The target is a Streptomyces toxin of the RelE/ParE family, part of a type II toxin-antitoxin system. The sequence shown may be a single domain of it, and the binder is a nanobody.

Target: MRRCRVVYDPVAEKAHDAMPPRIRRRFDEVLAGTLATDPYGHGSSPVGGERDRRDATVDDVIIRYYVSGSVSTVTVVRVIRAEL

Starting nanobody: QVQLVESGGGSVQAGGSLRLSCAASGSTSSIVVMGWFRQAPGKEREGVAALIVSNRFTYYANSVKGRFTVSLDNAKNTVYLQMNSLKPEDTALYYCAAITADPSDKNDIRNALYWGQGTQVTVSA

Predicted starting complex, target first:
């Protein structure tokens, strides 16, 4: 199964890099095995009726991202921790 | 800009139920996650429940799992906390919190910028 490239815009990259290392590593593993292989699946939802503007939960982390299907790229624009 | 107003607090006997409401106004379409927190006198504020707006995924503190349910009425921009089988240790001031999609907003619901004023829940033995 072909895997999308995952890239982060500056705001999301900062939030991604600020996660504790153990949590970040698990997040990266789950993302790579789920949304990177099927960015419209795994409980992903469109935002504002836009098919390619998505929200999903990866582990206990919410991401907002865009799907660029023509270049197999997922661009993450927000990383938000929902852990209580 | 988002404003949050809690309601539904009160006094009940142990074993009773209450439903809290958190009405959101302003730029409500930008909200990504809403959460419930509580603080008892002399204790640190603790997370109770959270809900992700887009997919309705929910999270609960272990102390309330099976007793509390968070839900969203998106048409009314209102999140609810149904609290069943209440115990005296649930007595606290309950707060609603939200994080928006705005790039300048926070990345952790525990550090949210948007909070309600709180609603008091008192559970007597």
């Amino acid at each position: 199964m072909r895997r999308c490239r995952v890239v982060y815009d500056p705001v999301a990259e900062k939030a991604h890099d600020a996660m504790p290392p153990r949590i970040r590593r698990r997040f990266d593993e789950v993302l790579a095995g789920t949304l990177a292989t099927d960015p419209y699946g795994h409980g992903s939802s469109p935002v504002g009726g836009e098919r390619d503007r998505r929200d999903a939960t990866v582990d206990d982390v919410i991401i907002r991202y865009y799907v660029s299907g023509s270049v197999s790229t997922v661009t993450v624009v927000r990383v938000i921790r929902a852990e209580l | 800009q988002v404003q949050l107003v809690e309601s539904g607090g009160g006094s009940v006997q142990a074993g009773g139920s209450l439903r809290l409401s958190c009405a959101a106004s302003g730029s409500t379409s930008s909200i990504v996650v809403m959460g419930w927190f509580r603080q008892a006198p002399g204790k640190e504020r603790e997370g109770v429940a959270a809900l992700i707006v887009s997919n309705r995924f929910t999270y609960y503190a272990n102390s309330v799992k099976g007793r509390f349910t968070v839900s969203l009425d998106n048409a009314k921009n209102t999140v609810y906390l149904q609290m069943n089988s209440l115990k005296p240790e649930d007595t606290a001031l309950y707060y609603c919190a939200a994080i928006t999609a705005d790039p300048s907003d926070k990345n952790d619901i525990r550090n949210a910028l948007y909070w309600g004023q709180g609603t008091q829940v008192t559970v007597s033995a």

The site lies mainly on the toxin's strands, where nonpolar I62 and I80 sit among D55, T57, R64, R78 and R81, with helical V11 and A15 and several loop residues nearby. Numbering runs sequentially along each chain and follows no antibody scheme. All structures and outcomes here come from computation, and none has been measured in a laboratory.

The first variant carries D108V in the nanobody's CDR3, where the aspartate lightly brushes target I80, R81 and E83. It ranks far below the starting design. No reliable pose emerges, so new contacts cannot be read. Losing a negative charge beside target R81 may matter more than such light contact suggests.

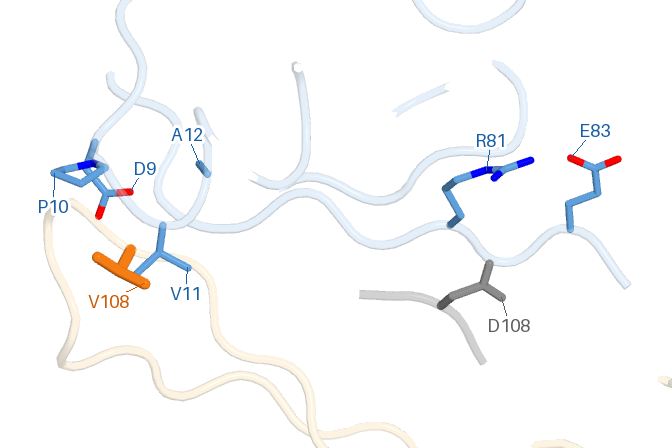
D108V overlaid on the earlier pose near target R81 and E83, with the old side chain gray, the new one orange and target residues blue. Dashes in these pictures mark polar contacts in a single prediction; a bond that most other predictions lack is treated as absent in the text.

D102E+I109V alters two CDR3 residues that bond through their backbones: D102 to target R78, and I109 to target R81, while also resting against target A82. The pair is predicted to diminish binding sharply, and the complex becomes uncertain. Both mutations are conservative, which hints that the loop needs an exact fit, though either could be responsible.

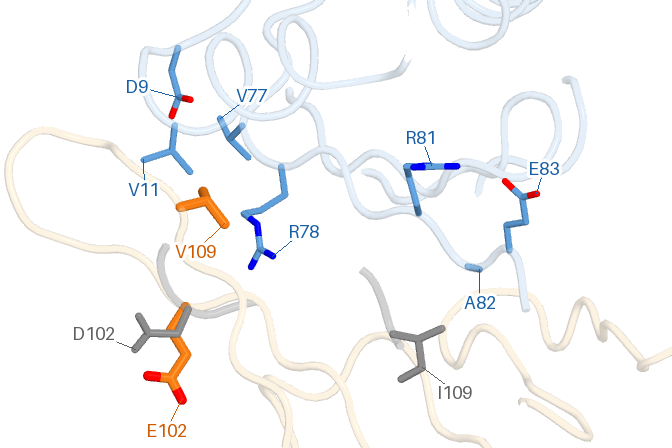
D102E+I109V overlaid on the earlier pose, with target R78, R81 and A82.

In F57I+T100R, the CDR2 phenylalanine being replaced lies against target T57, and the CDR3 threonine makes a backbone hydrogen bond to target R78. This is a much poorer predicted binder, with no dependable placement. An added arginine could repel target R78, but its effect cannot be separated from loss of the aromatic ring.

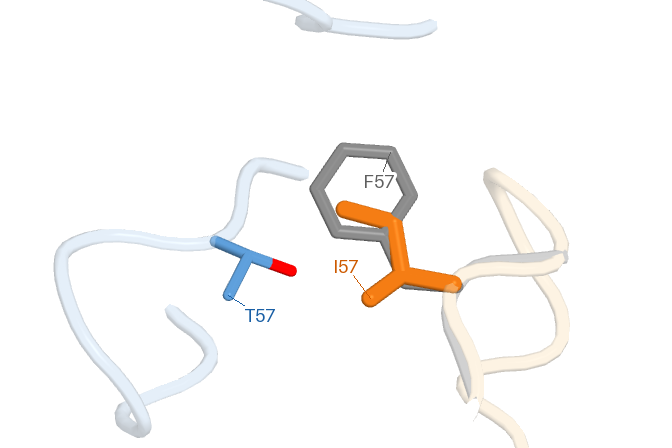
F57I from F57I+T100R, overlaid on the earlier pose beside target T57.

N107D changes a CDR3 residue that touches target A15, hydrogen-bonds to target R78 and pairs backbone to backbone with target R81. The variant ranks far lower and cannot be docked with confidence. Aspartate keeps the shape of asparagine but adds a charge and loses the side-chain hydrogen bond donor. Even near arginines, this position seems to need the neutral amide.

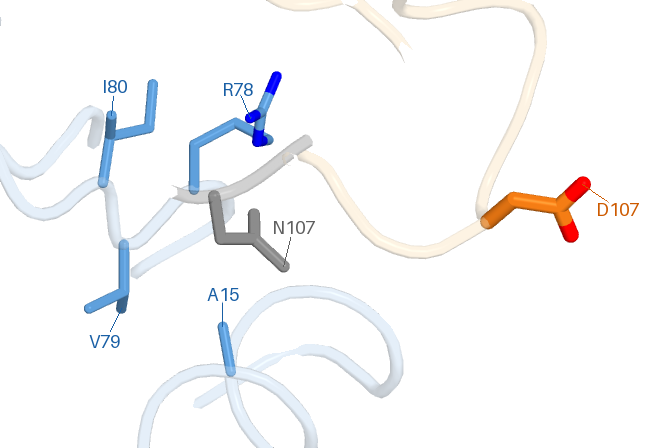
N107D overlaid on the earlier pose, with target A15, R78, V79 and I80.

Next door, K106V replaces a lysine whose backbone bonds to target R78. Predicted binding falls steeply, leaving no trustworthy pose. Valine has the same backbone groups, so the cause may be the lost charge or the effect of a branched side chain on the loop's shape.

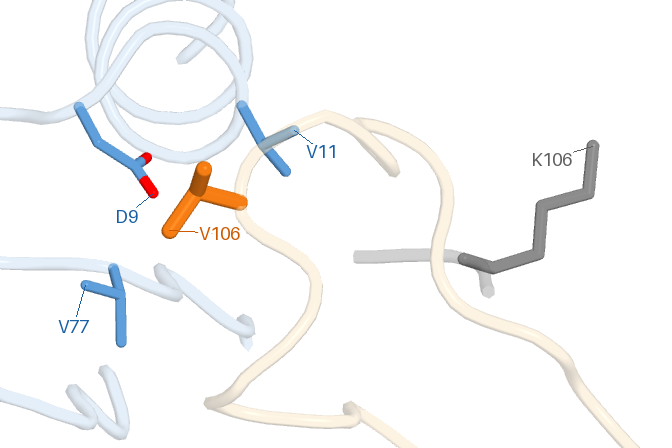
K106V overlaid on the earlier pose, with target D9, V11 and V77.

I52V trims one carbon from a CDR2 residue that sits against target T57 and I62. The variant ranks higher and becomes the running best, so V52 is carried forward. Valine keeps the nonpolar contact with target I62 and gives up the one with T57. The I62 contact appears to be the more useful, although the contacts alone do not explain the gain.

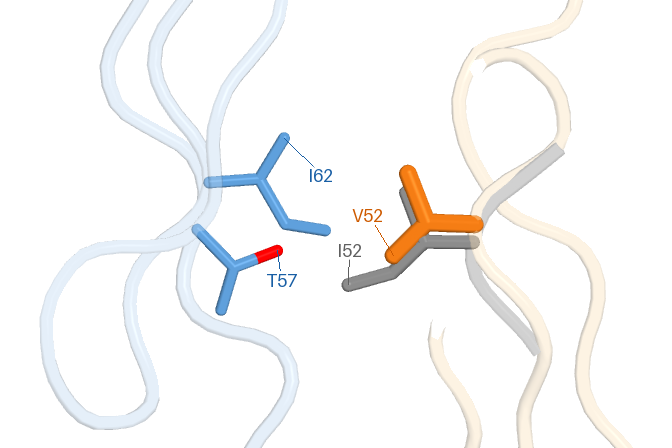
I52V with target T57 and I62.

R110W removes a CDR3 arginine that lies close to the like charge of target R81. The result is a poorer predicted binder than the running best. Tryptophan only grazes target E83 and L84, and binder V33 loses its contact with target I62. Any relief from repulsion seems to be outweighed by looser packing elsewhere.

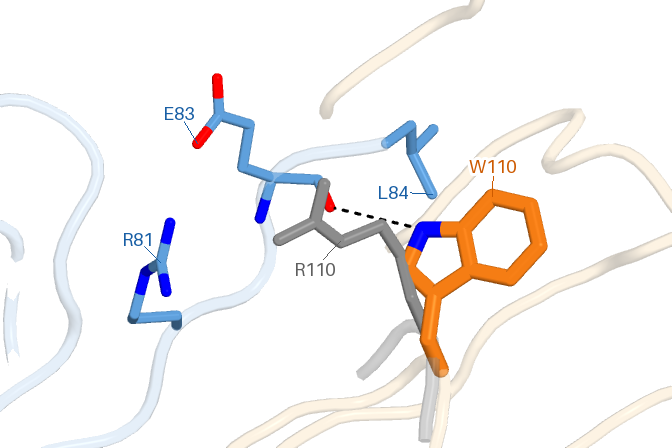
R110W with target R81, E83 and L84.

In the running best, binder D108 forms a salt bridge with target R81, and D108H puts a histidine in its place. The variant ranks much lower, with no convincing pose. A mostly neutral ring cannot supply that ion pair, which is a plausible reason.

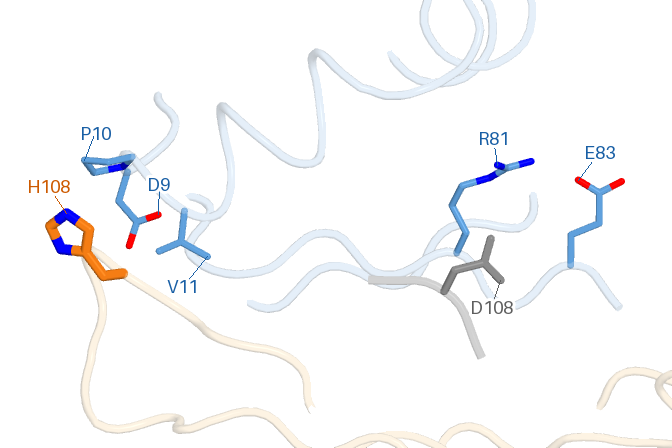
D108H overlaid on the earlier pose, with target R81 and E83.

V52T+D108G changes both the valine against target I62 and the aspartate paired with target R81. Together they are predicted to diminish binding greatly, and the binder's position is unresolved. One brings a hydroxyl to a nonpolar contact, while the other removes a charge and loosens the backbone. Earlier results at position 108 make D108G suspect, but V52T is not tested alone.

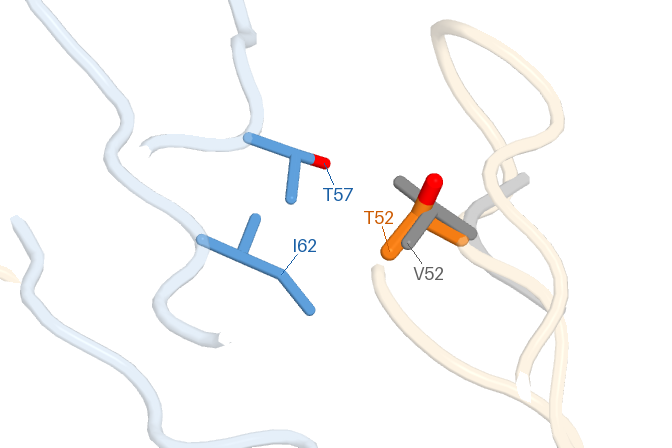
V52T from V52T+D108G, overlaid on the earlier pose with target T57 and I62.

Y59Q replaces a CDR2 tyrosine that leans on target D60 and A82. The ranking is essentially unchanged, and the running best keeps its tyrosine. Glutamine settles against target L84 instead, suggesting that this part of the interface can trade one contact for another.

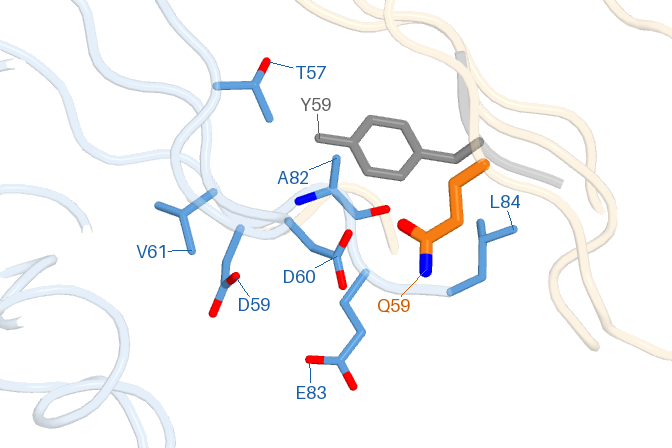
Y59Q with target D60, A82 and L84.

V52L+T100R enlarges the binder residue touching target I62 and replaces the threonine whose backbone bonds to target R78. It is a far poorer predicted binder and lacks a reliable pose. T100R has now appeared in two strongly disfavored pairs, which casts suspicion on the arginine without isolating it.

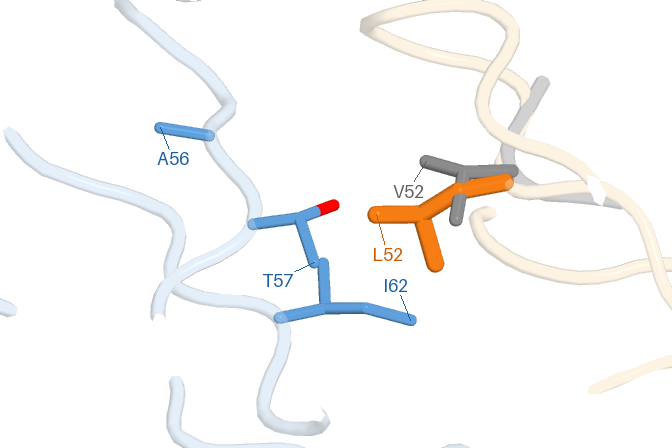
V52L from V52L+T100R, overlaid on the earlier pose with target A56, T57 and I62.

K106N gives a neutral polar side chain to the CDR3 lysine whose backbone engages target R78. It ranks lower than the running best. The backbone bond survives, and binder Y59 even gains a contact with target T57, so the contacts do not account for the decline. Taken with K106V, it suggests that lysine's length or charge contributes something.

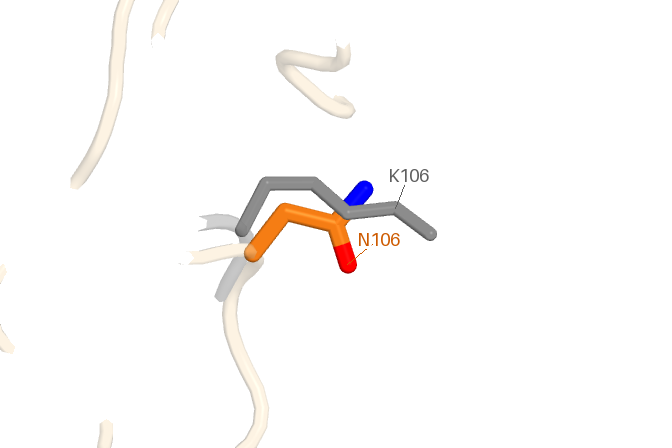
K106N, with no target residue close enough to be drawn.

In CDR1, V32I adds a carbon to a valine that rests on target I80. The mutation is predicted to boost binding and joins V52 in the new running best. Isoleucine holds on to target I80 and also reaches R64. It probably fills spare room while keeping valine's branch next to the backbone.

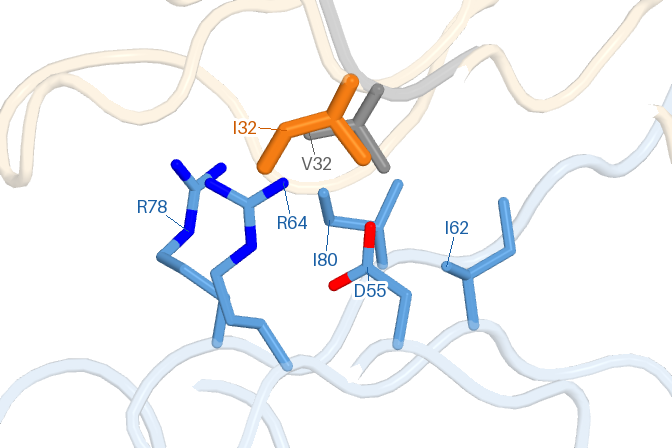
V32I with target R64, I80 and their neighbors.

I32L swaps that isoleucine, lodged against target R64 and I80, for its isomer. This variant ranks lower, so I32 stays. Leucine makes only glancing contact with target D55, R64, R78 and I80. Since the two residues match in size and nearly in hydrophobicity, the position of the branch is the likely difference.

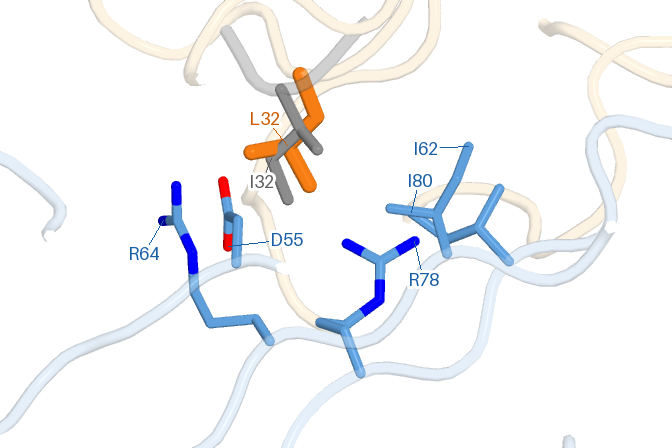
I32L with target D55, R64, R78 and I80.

D108W puts a large aromatic residue in place of the CDR3 aspartate, which in the current model just skims target I80, R81 and E83. Predicted binding is greatly diminished, and no pose can be trusted. Extra nonpolar surface apparently cannot stand in for the small acidic group.

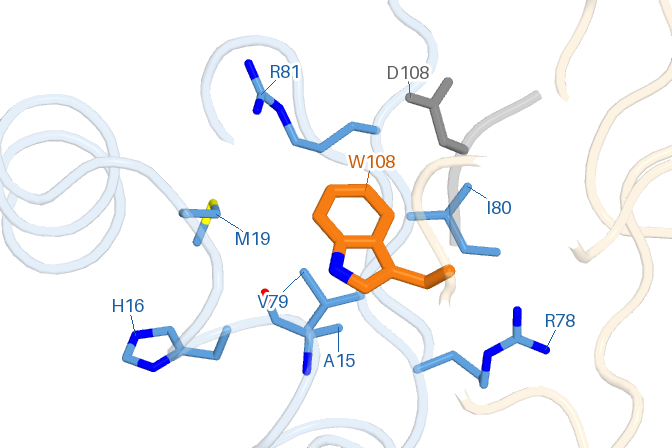
D108W overlaid on the earlier pose, with target A15, H16, M19 and R81.

S54T adds a methyl group to a CDR2 serine that touches and hydrogen-bonds to target D55. It ranks about level with the running best and is not carried forward. Threonine preserves both interactions, so the shared hydroxyl is probably what counts.

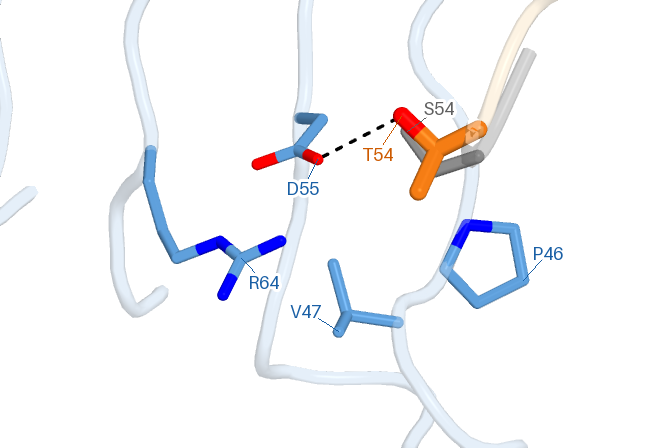
S54T with target P46, V47, D55 and R64.

D108Q offers a longer, neutral amide where the binder's aspartate lies lightly against target I80, R81 and E83. The variant ranks far lower, without a credible pose. Polarity alone seems insufficient. Every replacement tried here removes the negative charge, which may attract target R81, help organize CDR3, or both.

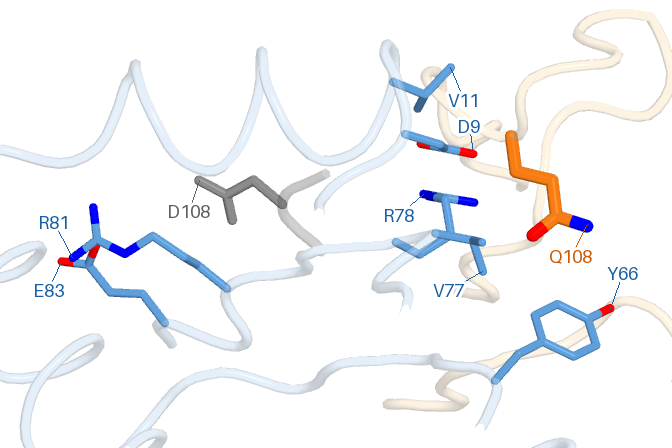
D108Q overlaid on the earlier pose, with target R78, R81 and E83.

F57K+T100G replaces the phenylalanine on target T57 and the threonine backbone-bonded to target R78. The pair makes a much poorer predicted binder. Glycine retains the bond, but lysine scarcely reaches target T57. Binder R110 gains contact with target L84, while binder V33 loses target I62. Weaker packing or a more flexible CDR3 could explain the drop, and neither mutation can be singled out.

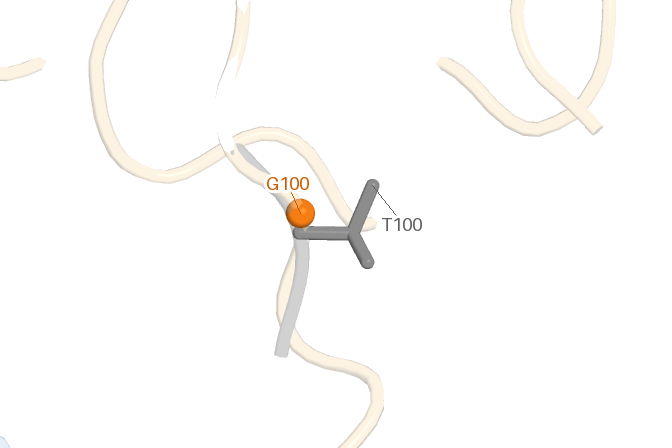
T100G from F57K+T100G, with no target residue close enough to be drawn.

V52L+N55S changes two CDR2 residues: the valine against target I62, and an asparagine now only loosely near target G43, S45, D55, A56 and T57. The pair is predicted to boost binding and becomes the running best. Leucine contacts target D55 as well as I62, serine just brushes target S45, and binder Y59 gains contact with target I62. The smaller serine may leave room for leucine and tighter packing, but the credit belongs to the pair. The result also strengthens the suspicion that T100R hurt the earlier leucine variant.

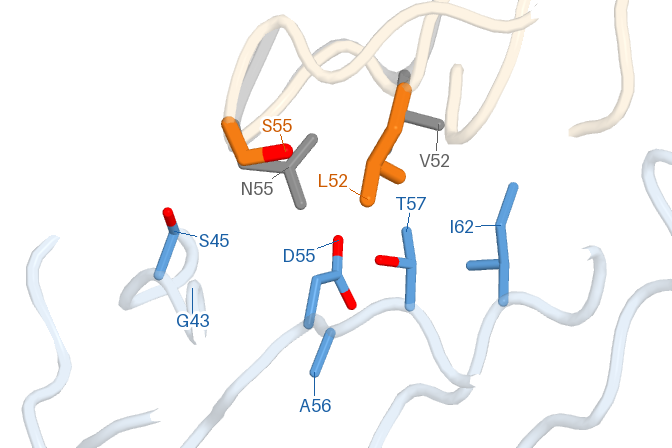
V52L+N55S with target S45, D55, T57 and I62.

This last variant is the best overall. It differs from the start by V32I+I52L+N55S, ranks far higher, and has a confidently predicted interface.

Final nanobody: QVQLVESGGGSVQAGGSLRLSCAASGSTSSIIVMGWFRQAPGKEREGVAALLVSSRFTYYANSVKGRFTVSLDNAKNTVYLQMNSLKPEDTALYYCAAITADPSDKNDIRNALYWGQGTQVTVSA

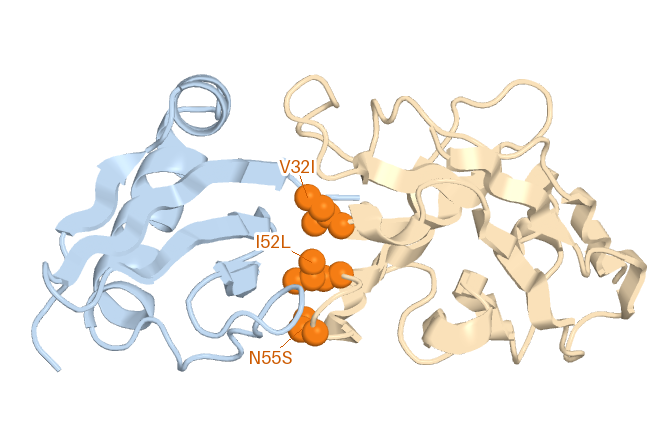
The final complex, with the target pale blue, the binder pale orange and side chains that differ from the start as orange spheres.

The predictions favor a binder that keeps its CDR3 intact and refines the packing beside it. Binder T100, A101, D102 and K106 make backbone bonds to target R78, while N107 and I109 pair with the backbone of target R81. This loop does best with lysine at 106, a neutral amide at 107 and aspartate at 108. Replacing any of these, or putting tryptophan at 110, lowers the ranking. So does every pair involving binder positions 57 and 100, or 102 and 109, although individual blame there is uncertain.

The predicted gains come from CDR1 and CDR2, around target I62 and I80, which binder V33 and I99 also cover. Binder position 32 favors isoleucine over both valine and leucine, and position 52 favors an aliphatic side chain, best of all leucine accompanied by serine at 55. Position 54 accepts either serine or threonine as a hydroxyl partner for target D55, and position 59 tolerates glutamine as well as tyrosine.